Target, the ribonuclease P protein component from a Deltaproteobacteria bacterium: MKGKEGSSFSKEERLLRPEDFTRVRKSGKRLSTRSFNLYLLQNGLGTRRLGIAVSAKTGGAVKRNRIKRLLREFFRQNKALFPDSTDVFISVKTLEHAAGLKCVEEELKKALGPPGPASG

Starting design, a 94-residue minibinder: MIKLSPEKKALLRELGEEQPDEVAAFAALLRSLYDAEDDDDAKEDYAEAIFFIMENPGNLETLYRLVIFGFDPDSEIAKQGRAFLDELFRKHGQ

The target site combined basic residues (K11, R14, R25, R64, K68, R72) with a nonpolar patch (L16, P18, F21, A53, F89), bordered by E19 and the V54–A61 stretch. Binder helix 3 lay across it, flanked by helices 2 and 4. All structures and outcomes were computed rather than measured, with each substitution's effect inferred from the modelled interface.

## Variant 1: F52Y

F52Y, in binder helix 3, was predicted to be neutral. F52 had lacked a stable contact, whereas tyrosine lay against target A53 and V54 and hydrogen-bonded to the V54 backbone. The added contacts brought no evident advantage, and the starting sequence remained the working design.

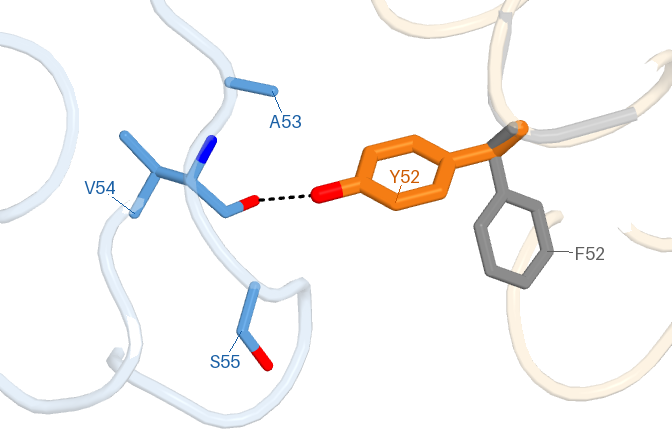
F52Y near target A53, V54 and S55, with the old side chain gray, the new one orange and target residues blue. Throughout, dashed lines are the polar contacts of just the one model drawn; only those that persist from model to model count as bonds in the text.

## Variant 2: A47R and M54S

Together, A47R and M54S left predicted affinity about the same. Arginine kept alanine's contacts with target P18 and F21 and added a hydrogen bond to the target's I52 backbone, while serine gave up methionine's packing against P18 and E19. These helix 3 changes may have offset each other, and neither was kept.

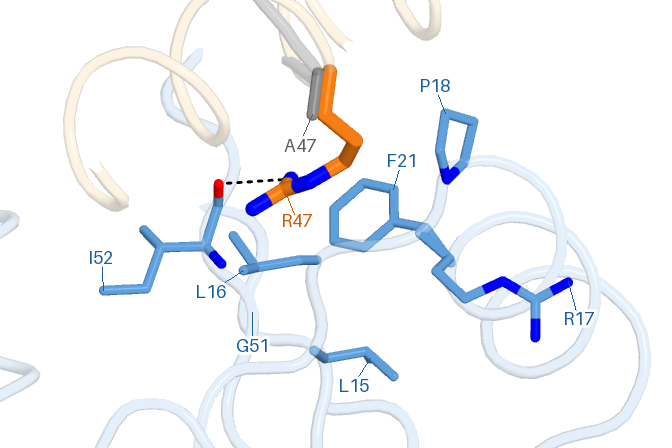
A47R among target L16, P18, F21 and I52.

## Variant 3: L29R and F69D

Predicted affinity increased with L29R and F69D, and this became the working design. Position 29, in helix 2, stayed clear of the target, while position 69, in helix 4, lost its backbone hydrogen bond to target A61. Binder F52 and L66 gained contacts with target A53 and S55, respectively. An aspartate might suit this basic surface, but the contacts did not clearly explain the gain, and neither substitution was tested alone.

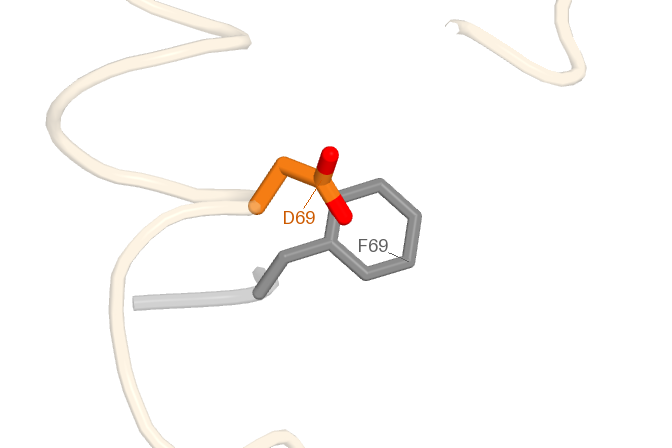
F69D, with no target residue close enough to be drawn.

## Variant 4: E48I

The calculation disfavored E48I. From helix 3, glutamate had formed salt bridges with target R64 and K68 and a hydrogen bond to the V54 backbone. Isoleucine lay against target F21 and A53 but could supply none of these polar interactions, the likely reason it fell behind.

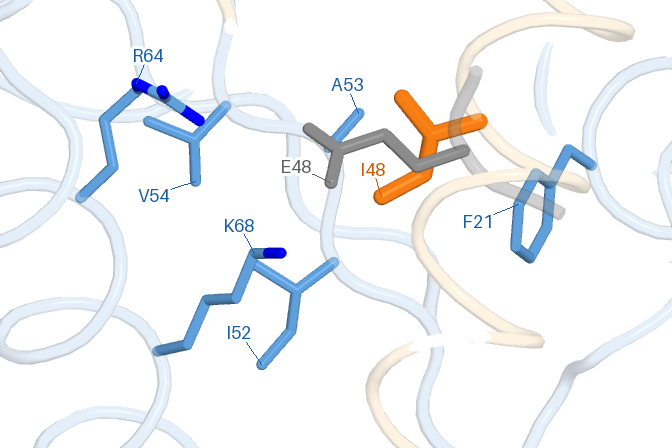
E48I beside target F21, A53, V54, R64 and K68.

## Variant 5: R31I

With R31I, predicted affinity decreased sharply. Arginine had reached from helix 2 to target E19, an acidic residue in a largely basic site, and isoleucine made no lasting contact. The size of the drop suggested that this salt bridge was an important anchor.

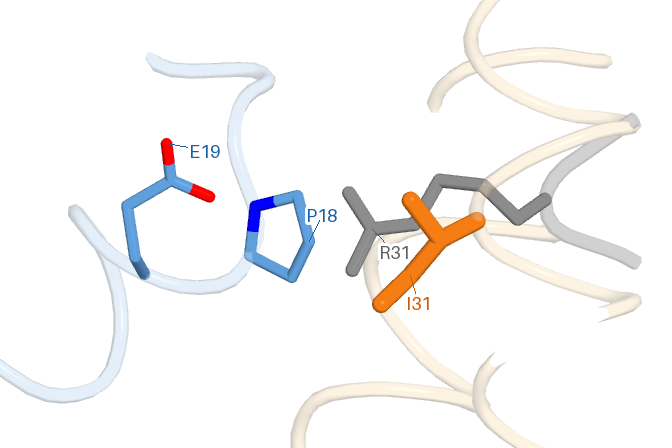
R31I near target P18 and E19.

## Variant 6: E44I

E44I, in helix 3, was predicted to be deleterious. Isoleucine preserved the contact with target L16 but forfeited glutamate's salt bridges to R14 and R72. Nonpolar packing apparently could not replace a carboxylate between these arginines.

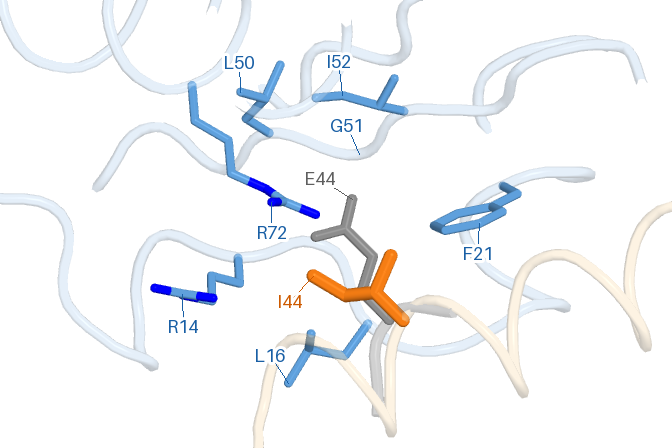
E44I among target R14, L16 and R72.

## Variant 7: G70E and D72I

The pairing of G70E and D72I lowered predicted affinity. Position 70, in helix 4, kept its backbone hydrogen bond to target R64, while loop position 72 lost a marginal contact with A61. Binder D40 also lost its salt bridge to target K11. The local contacts explained little, and neither substitution could be singled out.

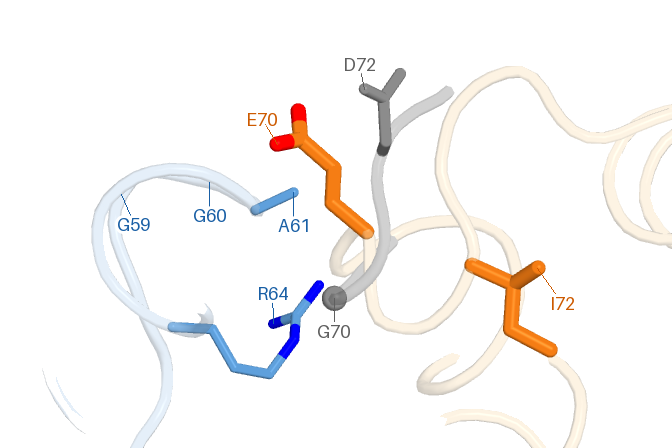
G70E and D72I near target G60, A61 and R64.

## Variant 8: F71V

F71V made no appreciable difference to predicted affinity and was not adopted. In the loop after helix 4, phenylalanine had rested against target R64, whereas the smaller valine only grazed A61 and R64. The ring therefore seemed dispensable.

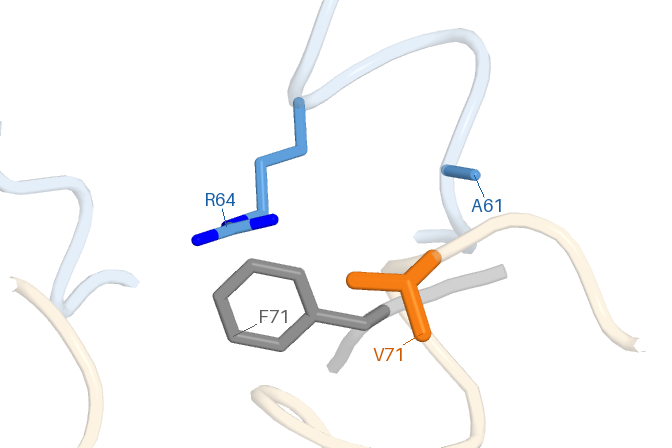
F71V beside target A61 and R64.

## Variant 9: E48D

The calculation was indifferent to E48D, and glutamate stayed. Although shorter, aspartate maintained the salt bridges to target R64 and K68, the hydrogen bond to V54 and the contact with A53. Set beside E48I, this suggested that the carboxylate mattered more than side-chain length.

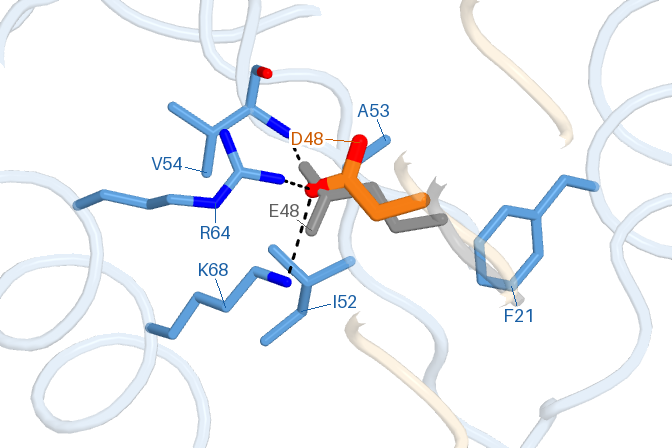
E48D beside target A53, V54, R64 and K68.

## Variant 10: R31Q and A47D

R31Q with A47D was strongly disfavored by the calculation. The binder could not be placed reliably, so its new contacts were unknown. Glutamine removed the charge that had paired with target E19, and aspartate put a charge where alanine had faced nonpolar L16, P18 and F21. Either could have contributed.

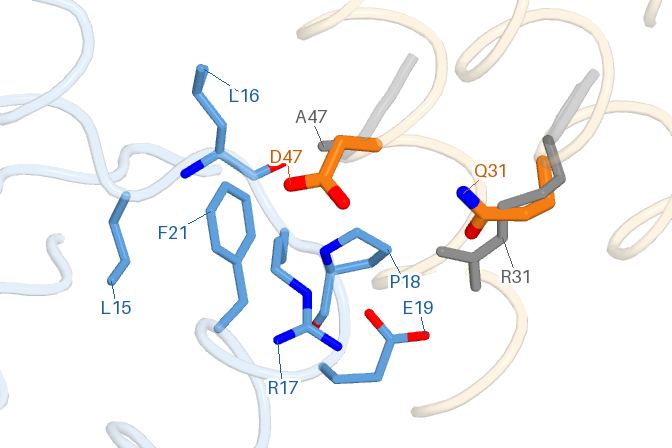
A47D and R31Q laid onto the earlier design's pose, near target L16, P18, E19 and F21.

## Variant 11: R65G

Predicted affinity decreased with R65G. Arginine had lain against target K57, while glycine only brushed A56, and binder D40 lost its salt bridge to target K11. Reduced packing was a plausible cause, and glycine may also have loosened helix 4.

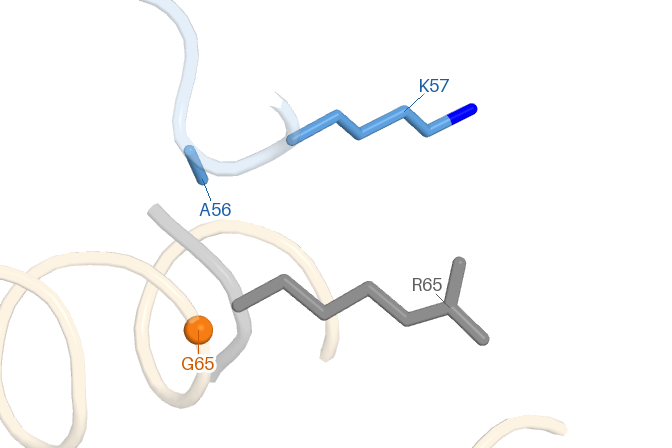
R65G near target A56 and K57.

## Variant 12: E44W

E44W was disfavored by the calculation. Tryptophan spread across target F9, R14, L16, L50 and R72 and hydrogen-bonded to the L15 backbone, but the salt bridges to R14 and R72 were gone. As with isoleucine, the missing charge was the likely cost, and even broad packing did not repay it.

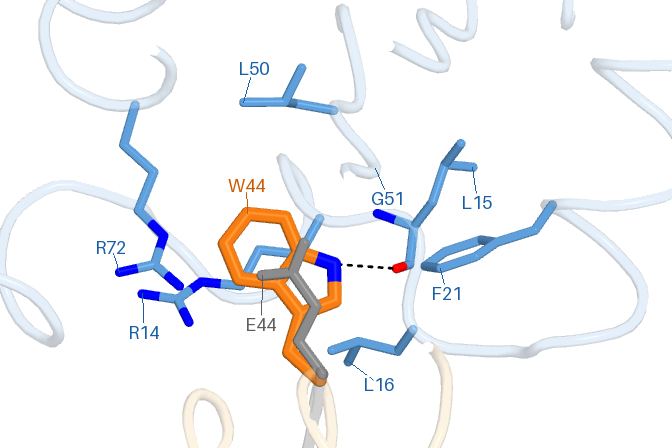
E44W among target R14, L15, L16, L50 and R72.

## Variant 13: T62E

T62E was predicted to be beneficial and joined L29R and F69D in the working design. Threonine had made no consistent contact from helix 4, but the longer glutamate hydrogen-bonded to target S55 and the A56 backbone. Binder L66 shifted from target S55 to A56, and binder D69 regained the backbone bond to target A61. The new hydrogen bonds probably helped secure helix 4 against this edge of the site.

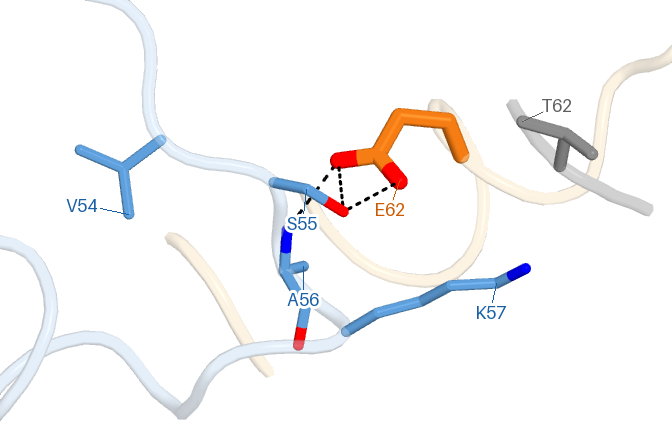
T62E beside target S55, A56 and K57.

## Variant 14: R31H and L66Y

A large decrease in predicted affinity followed R31H and L66Y. Histidine lost the salt bridge to target E19 and only skimmed P18. Tyrosine kept leucine's contact with target A56 and added packing and a hydrogen bond with R64. The result of R31I made the lost arginine the likelier cause, although the tyrosine's own effect was unresolved.

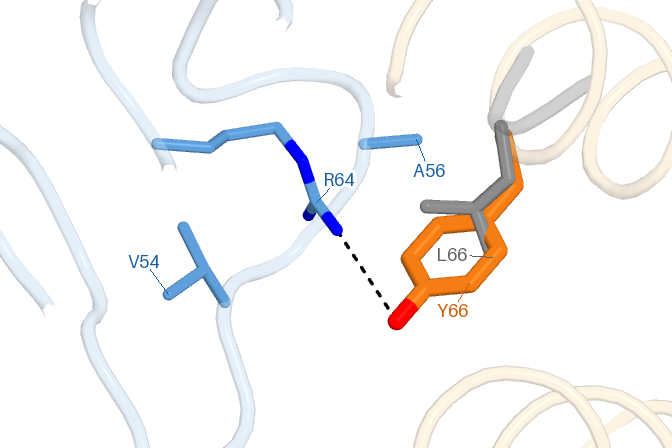
L66Y near target V54, A56 and R64.

## Variant 15: D41S and E55D

The combination of D41S and E55D, both in helix 3, was predicted to be deleterious. Serine abandoned the salt bridge to target R14. Aspartate still paired with target R25 but no longer lay along it as glutamate had. Either loss could have accounted for the result.

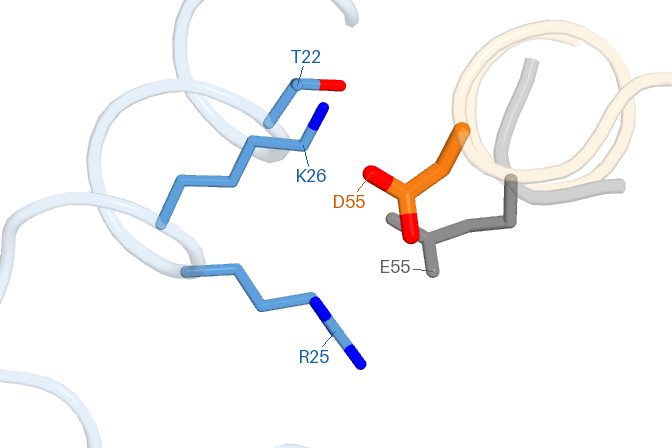
E55D near target T22, R25 and K26.

## Variant 16: S32E and R65Y

S32E with R65Y reduced predicted affinity. Position 32, in helix 2, did not engage the target with either side chain, while tyrosine traded arginine's packing against target K57 for a glancing contact with A56. This echoed R65G, though an indirect effect of S32E could not be excluded.

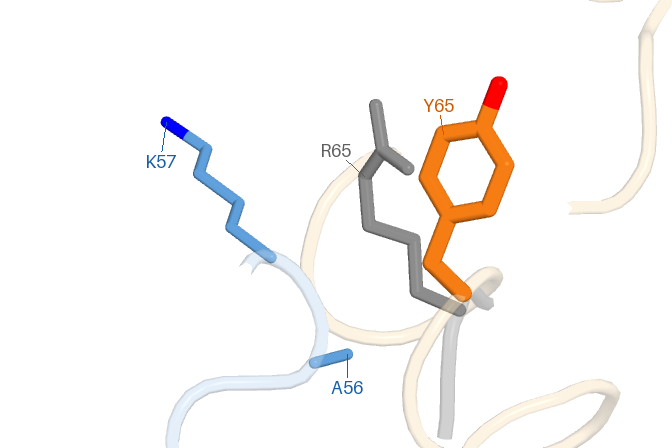
R65Y near target A56 and K57.

## Variant 17: F52Y and R65Y

The calculation disfavored F52Y with R65Y. Y52 kept contact with target A53 and V54 and hydrogen-bonded to the S55 backbone, while Y65 this time lay against both A56 and K57. The contacts offered no clear explanation. Since F52Y had been neutral in the starting design, suspicion fell on replacing R65, whose role may have gone beyond packing.

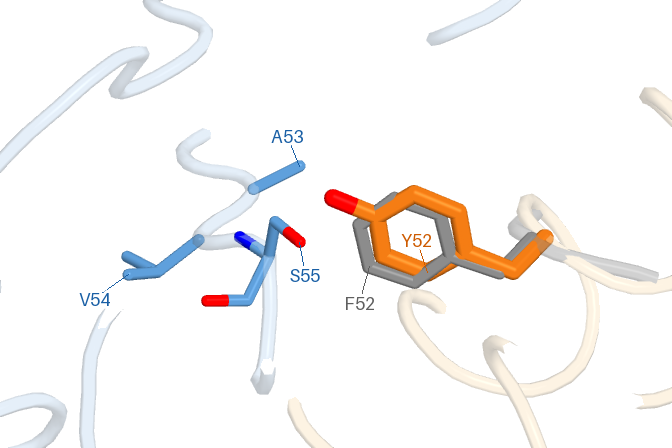
F52Y beside target A53, V54 and S55.

## The resulting design

The best design was variant 13, carrying L29R, F69D and T62E: MIKLSPEKKALLRELGEEQPDEVAAFAARLRSLYDAEDDDDAKEDYAEAIFFIMENPGNLEELYRLVIDGFDPDSEIAKQGRAFLDELFRKHGQ

Its predicted affinity was far higher than that of the starting design, and its interface was modelled with confidence.

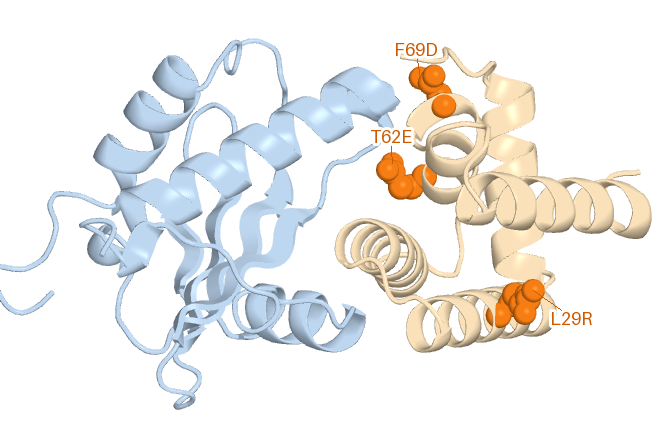
The final complex, with the target pale blue, the binder pale orange and side chains that differ from the start as orange spheres.

## What the predictions favored

The predictions favored a binder that matched the target's charges. They called for arginine at binder position 31, opposite target E19, and for carboxylates at 44, facing target R14 and R72, and at 48, facing R64 and K68, where either glutamate or aspartate served. Binder D40, D41, D45 and E55 extended this acidic face, with weaker evidence for each individually. Binder Y34, A47, I50 and F51 covered the nonpolar patch, though none was tested alone.

In helix 4, the calculation preferred glutamate at 62, bonding to target S55 and A56, and retention of arginine at 65. R29 and D69 were supported only as a pair, while positions 52 and 71 tolerated the alternatives tried. The changes to avoid were replacing R31 or R65 and exchanging the acids at 44 or 48 for hydrophobic side chains, even ones that touched more of the target.